# Minibinder variants against a cyanobacterial rhodanese domain-containing protein

An arginine, just past a loop carrying two histidines, marks the binding site on this rhodanese domain-containing protein from Cyanophyceae. Beside it lies a hydrophobic patch of leucine, phenylalanine and tryptophan.

Target sequence: MSLKPIDPAFSEITVEALRYYLQTQSAAGIQLLDVREPQEVEIAHLEGFENWPLSQFPQWSDTLSTRLDPHAETIVICHHGMRSAQMCQWLVQQGFTQVKNLVGGIDAYSLRVDPTIPRY

Starting binder, 69 residues: MTTEELKELREYIKRKLKRTKKIFKEMQEGIYKHASISDEILAKFEIAMLEELLEDIEEELERRKKEAQ

Predicted complex (target, then binder):
Amino acid sequence: MSLKPIDPAFSEITVEALRYYLQTQSAAGIQLLDVREPQEVEIAHLEGFENWPLSQFPQWSDTLSTRLDPHAETIVICHHGMRSAQMCQWLVQQGFTQVKNLVGGIDAYSLRVDPTIPRY
Amino acid sequence: MTTEELKELREYIKRKLKRTKKIFKEMQEGIYKHASISDEILAKFEIAMLEELLEDIEEELERRKKEAQ
């Protein structure tokens, strides 16, 4: 029986909790990452999020850990939460200690929090 | 894109997803002796990207089906 390493853990954040962070000054010092493709960002975007397209991972991955604070709270979004979950897993493996995935992505945010954000 | 074109894209994405998952599984089994950890990570990302794209396509096809009712 081989010992398996414990999978790196990240937590989840709801769209309602994200709304709270974005509407208050609590977002200061929180690293807000959007891993969708640039074309998706042109359709719909959450203010304050930096776009790090997942398809471009080889181009930016070497610099991400030096440009972000691995101990600061980091929230990752995509369209539905699947791409961002994989990014969260990778960030934890890189030593990030407070990584959160937005459940349901920007789509859930549009539906439940801010219907002015287009769904696509 | 016409509904028929969208259905064709759906089938293309399904095939690409199946191929990519097979390659990922083969990397994990050691079949690609020189595959790196970076190769596995990129395959995981591509799988997630294809799965979300497939979900988007399925939702749009469902929306069009409801409009035709």

The starting binder meets the target with its second helix. Binder residues Ile41, Leu42 and Phe45 cover the patch around target Leu54, Phe57 and Trp90. Binder Ala48, Met49 and Glu52 surround the arginine, Arg83, while Glu52, Glu55 and Asp56 reach the target's His79–Gly81 loop.

All structures and outcomes here are computed from models of the interface, not measured. Each mutant is built on and compared with the reference, meaning the best design so far.

Mutant 1. I41N with F45R is predicted to bind worse. In the reference, binder Ile41 rests on target Phe57 and Trp90, and Phe45 lies against both of these as well as Leu54 and Gln86. The mutant cannot be placed reliably on the target. Polar side chains probably suit this greasy surface poorly, though the effects of the two changes cannot be separated.

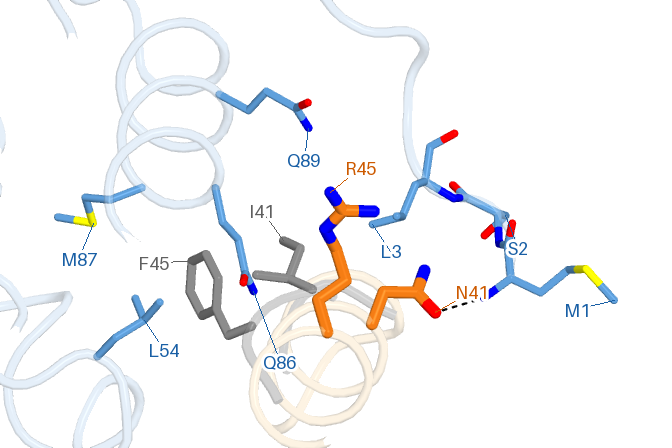
I41N and F45R near target Leu54, Gln86, Met87 and Gln89, with old side chains in gray, new ones in orange and target residues in blue. The close-ups each come from a single predicted structure, whose polar contacts are dashed; some don't hold up in repeat predictions, and the text doesn't count them.

Mutant 2. E52H is predicted to be harmful. Binder Glu52 hydrogen-bonds to the target backbone from His80 through Arg83 and forms a salt bridge with Arg83. With histidine, no dependable binding arrangement emerges. A carboxylate can accept hydrogen bonds from several backbone amides while pairing with a positive charge, which histidine is unlikely to reproduce.

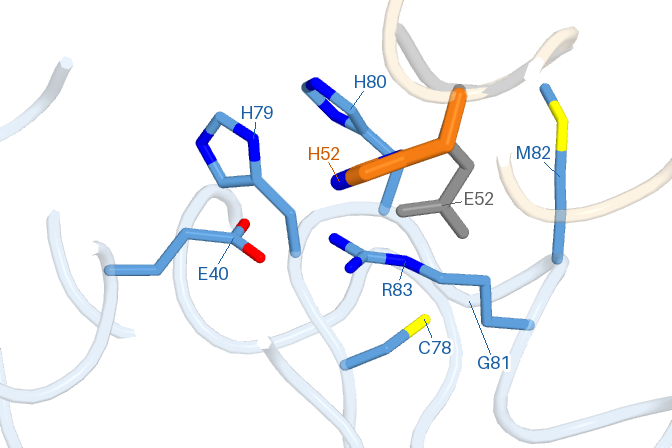
E52H overlaid on the reference pose, with target Glu40 and Cys78 through Arg83.

Mutant 3. R15K is predicted to be harmless, with no gain, and is not kept. Neither arginine nor lysine makes a lasting target contact from this spot on the binder's first helix. Binder Leu42 loses its contact with target Phe57, at no apparent cost.

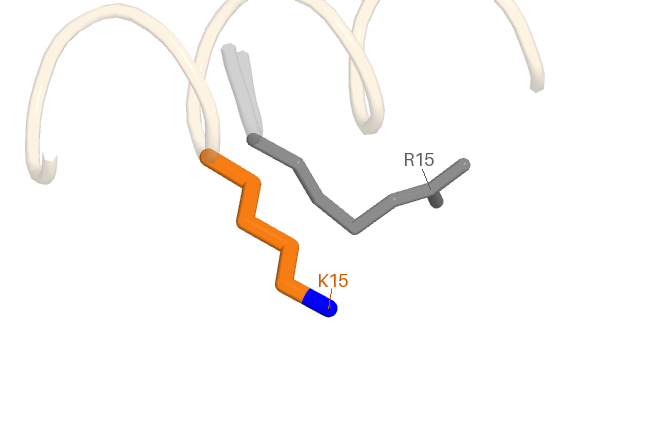
R15K, with no target residue near enough to draw.

Mutant 4. With M49Q, the design is predicted to bind worse. Binder Met49 lies against target Leu54, Ser55 and Arg83, whereas the glutamine mutant has no well-defined placement. A flexible polar amide may give up that packing without finding a partner in return.

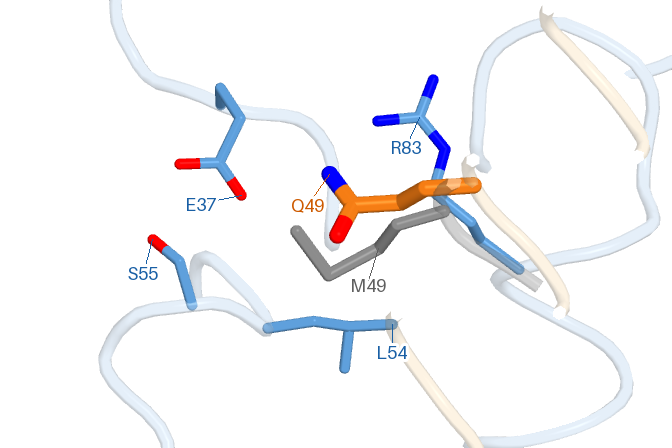
M49Q with target Glu37, Leu54, Ser55 and Arg83.

Mutant 5. M49H is predicted to bind far better and becomes the reference. Binder His49 gives up methionine's contacts with target Leu54 and Ser55, but stays against Arg83 and adds a hydrogen bond to it. The rigid ring plausibly holds an acceptor in place as glutamine could not. Elsewhere, binder Lys44 gains a hydrogen bond to target Gln89, while Leu42, Phe45 and Ala48 lose touch with target Phe57, Trp90 and Gln86, respectively.

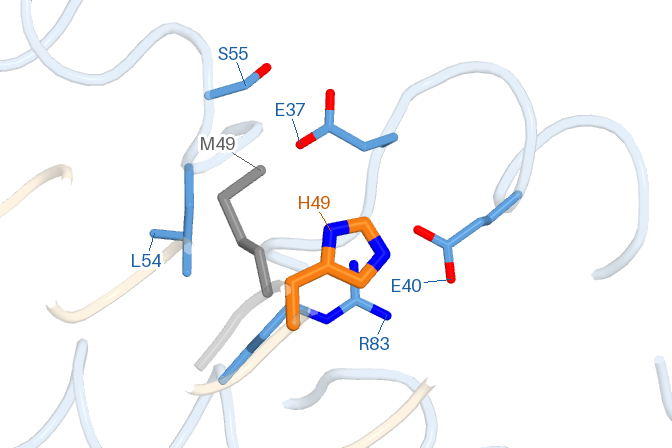
M49H with target Glu37, Glu40, Leu54, Ser55 and Arg83.

Mutant 6. Together, I41V and L53E are predicted to be helpful, and both are carried forward. The smaller Val41 still covers target Phe57 and Trp90, and binder position 53 has no consistent contact before or after. Binder Phe45 regains target Trp90, and Ala48 regains Gln86. The helix may sit more snugly, but neither change can be credited alone.

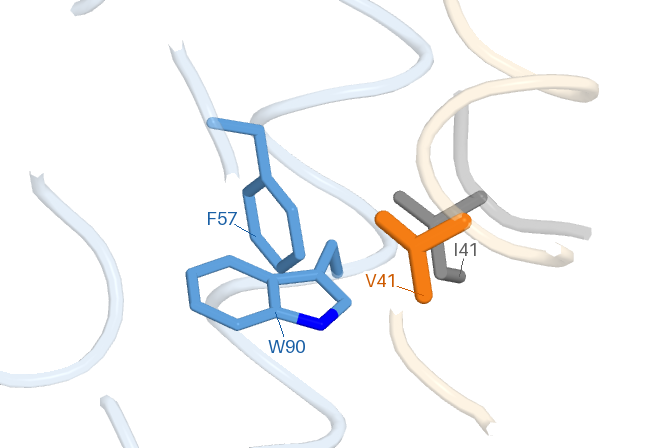
I41V with target Phe57 and Trp90.

Mutant 7. The E52D mutant is predicted to bind worse. Aspartate keeps the salt bridge to target Arg83 but loses glutamate's packing and backbone hydrogen bonds at His80 and Met82. Charge alone therefore seems insufficient: the side chain probably needs its extra methylene to reach the backbone.

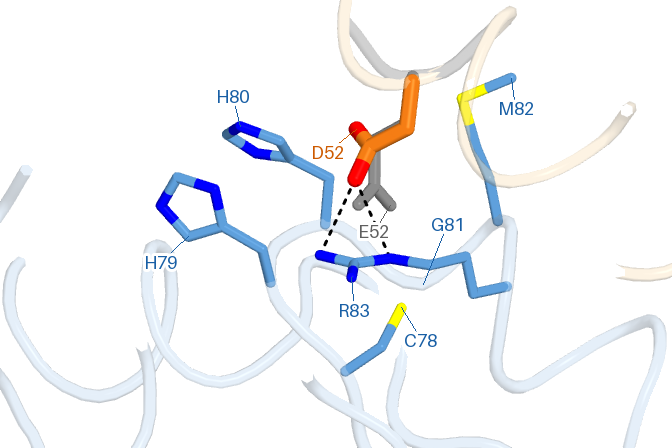
E52D with target Cys78 through Arg83.

Mutant 8. The charge reversal K44E is predicted to be harmful. In the current reference, binder Lys44 only grazes target Gln86 and Gln89, while glutamate settles against Gln86. These contacts do not explain the loss.

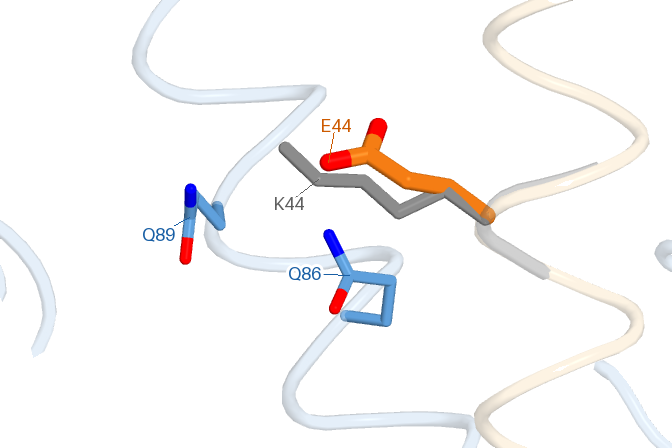
K44E with target Gln86 and Gln89.

Mutant 9. E51M is predicted to bind better and is adopted. Both side chains lie against target Met82, but methionine offers it a nonpolar partner, which is the likely benefit. Binder Glu52 also gains packing against target Arg83, while Phe45 and Ala48 again let go of target Trp90 and Gln86, respectively.

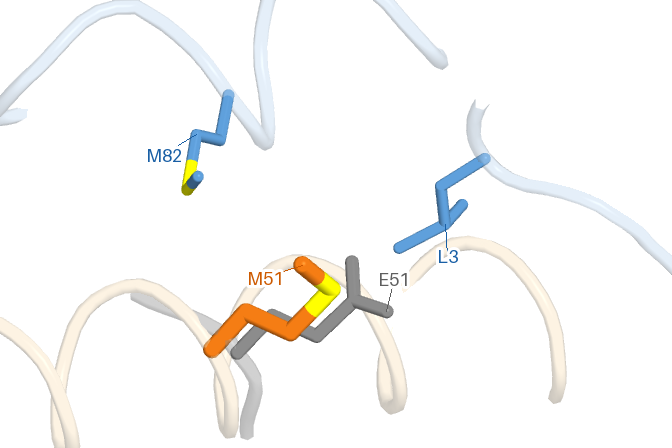
E51M with target Leu3 and Met82.

Mutant 10. Combining F24L and F45R is predicted to be very harmful. Binder Phe45 sits among target Leu54, Phe57, Gln86 and Met87; arginine holds no stable contact, and the binder docks differently. Position 24, on the first helix, has no regular target partner with either residue. Losing the ring at 45 is thus the likelier cause, although that change is not tested alone.

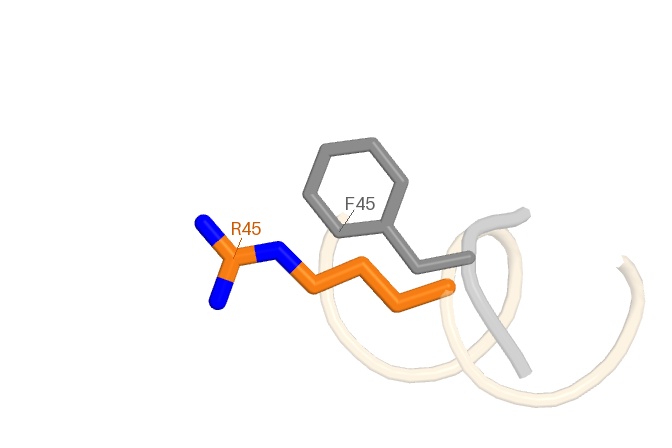
F45R, with the reference binder overlaid on the mutant's pose and no target residue near enough to draw.

Mutant 11. H49K is predicted to bind far worse. The histidine that touches and hydrogen-bonds to target Arg83 is gone, and the binder's placement becomes uncertain. Charged lysine cannot accept a hydrogen bond from arginine and may repel it.

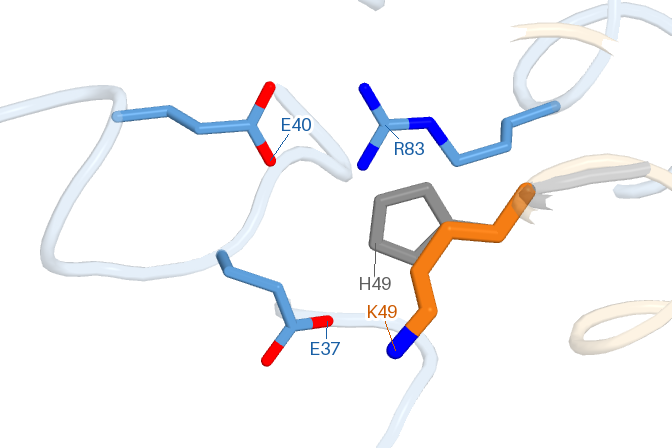
H49K overlaid on the reference pose, with target Glu37, Glu40 and Arg83.

Mutant 12. F24W leaves predicted binding about the same, so Phe24 stays. Neither ring engages the target consistently, which probably explains why the binder tolerates extra bulk here.

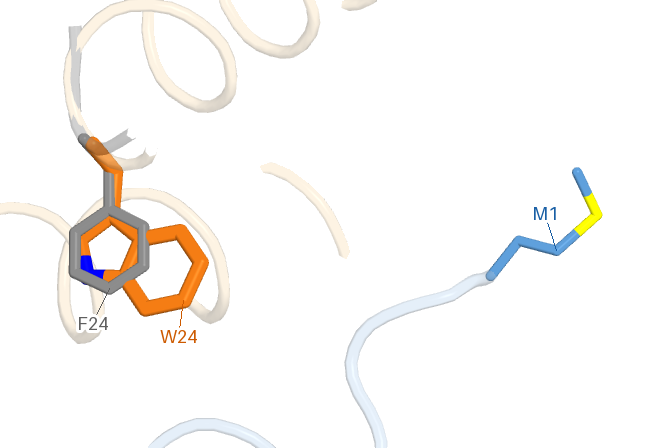
F24W with target Met1.

Mutant 13. The change E55I is predicted to be helpful and joins the reference. Binder Glu55 only brushes target Met82, whereas isoleucine rests against His80, plausibly giving that ring a better packing surface. The gain comes even though binder Glu59 now lies near the similarly charged target Asp107.

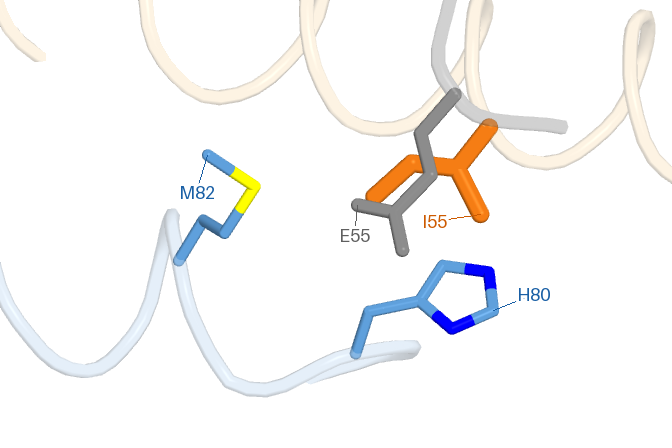
E55I with target His80 and Met82.

Mutant 14. With H49Q, the design is predicted to bind far worse. Glutamine keeps neither histidine's hydrogen bond nor its packing with target Arg83. The binder shifts, and its Phe45 loses target Met87. As in mutant 4, hydrogen-bonding ability alone appears not to be enough.

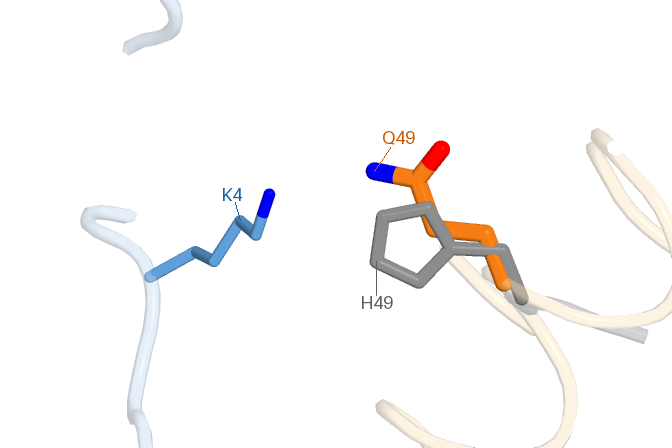
H49Q, with the reference binder overlaid on the mutant's pose and target Lys4 drawn.

Mutant 15. H49M, a return to the starting residue, is predicted to be very harmful. The hydrogen-bonding ring beside target Arg83 is removed, and the model finds no convincing fit. Methionine does pack here in the starting design, so its fit may depend on its neighbours, but histidine is strongly preferred in both backgrounds.

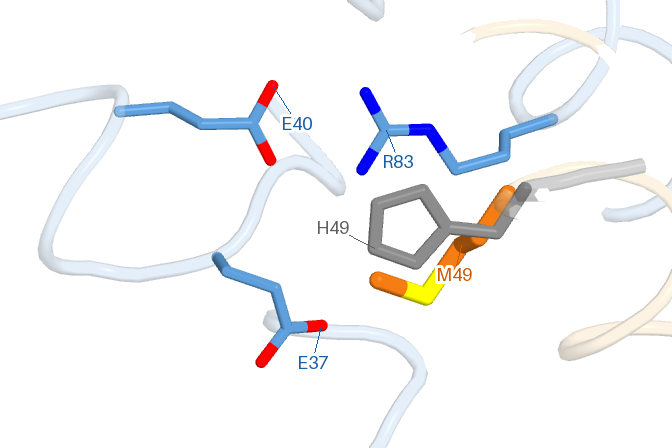
H49M overlaid on the reference pose, with target Glu37, Glu40 and Arg83.

Mutant 16. A48E is predicted to bind far worse. Binder Ala48 tucks against target Met82 and Arg83, and the glutamate mutant has no reliable bound position. Despite the positive charge nearby, there is probably too little room for a longer, charged side chain.

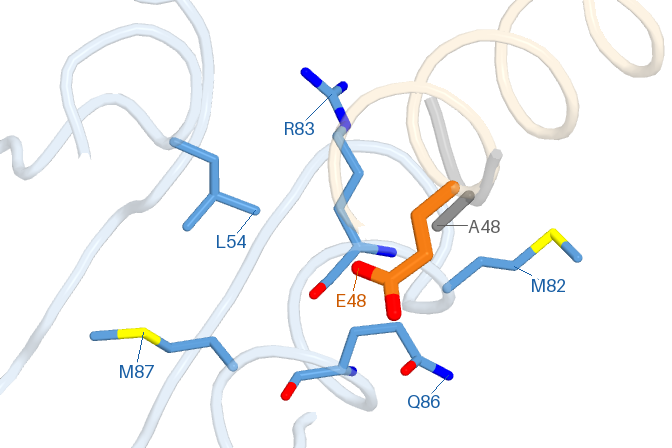
A48E overlaid on the reference pose, with target Leu54, Met82, Arg83, Gln86 and Met87.

The best design overall is mutant 13, which carries I41V, M49H, E51M, L53E and E55I. It is predicted to bind far better than the start, and its interface is modelled with confidence.

Final sequence: MTTEELKELREYIKRKLKRTKKIFKEMQEGIYKHASISDEVLAKFEIAHLMEELIDIEEELERRKKEAQ

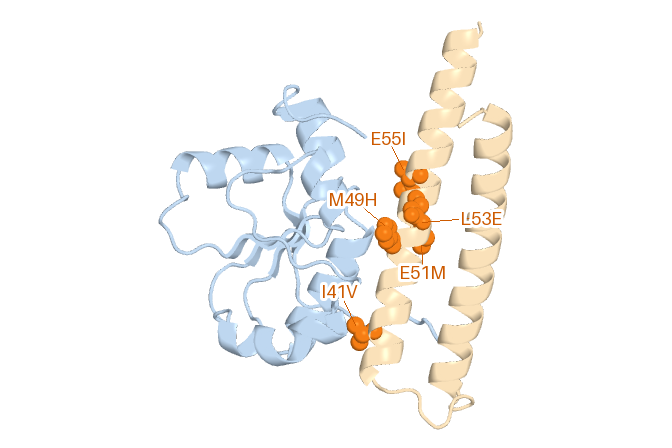
The final complex, with the target in pale blue, the binder in pale orange and side chains that differ from the start as orange spheres.

The predictions favor a binder helix that surrounds target Arg83 with three residues: a small alanine at 48, a hydrogen-bonding histidine at 49, and a glutamate at 52 that both pairs with the arginine and reaches the His80–Arg83 backbone. They favor hydrophobic side chains on either side, with binder Val41, Leu42 and Phe45 on the patch around target Phe57, Met51 on target Met82, and Ile55 on target His80. Polar contacts complete the modelled interface: binder Lys44 with target Gln89, Asp56 with His79 and His80, and Glu59 with Arg119, although positions 56 and 59 are untested.

The predictions disfavor lysine, glutamine or methionine at binder position 49, aspartate or histidine at 52, and glutamate at 44 or 48. Polar replacements at 41 and 45 also look best avoided, though that evidence comes only from double changes.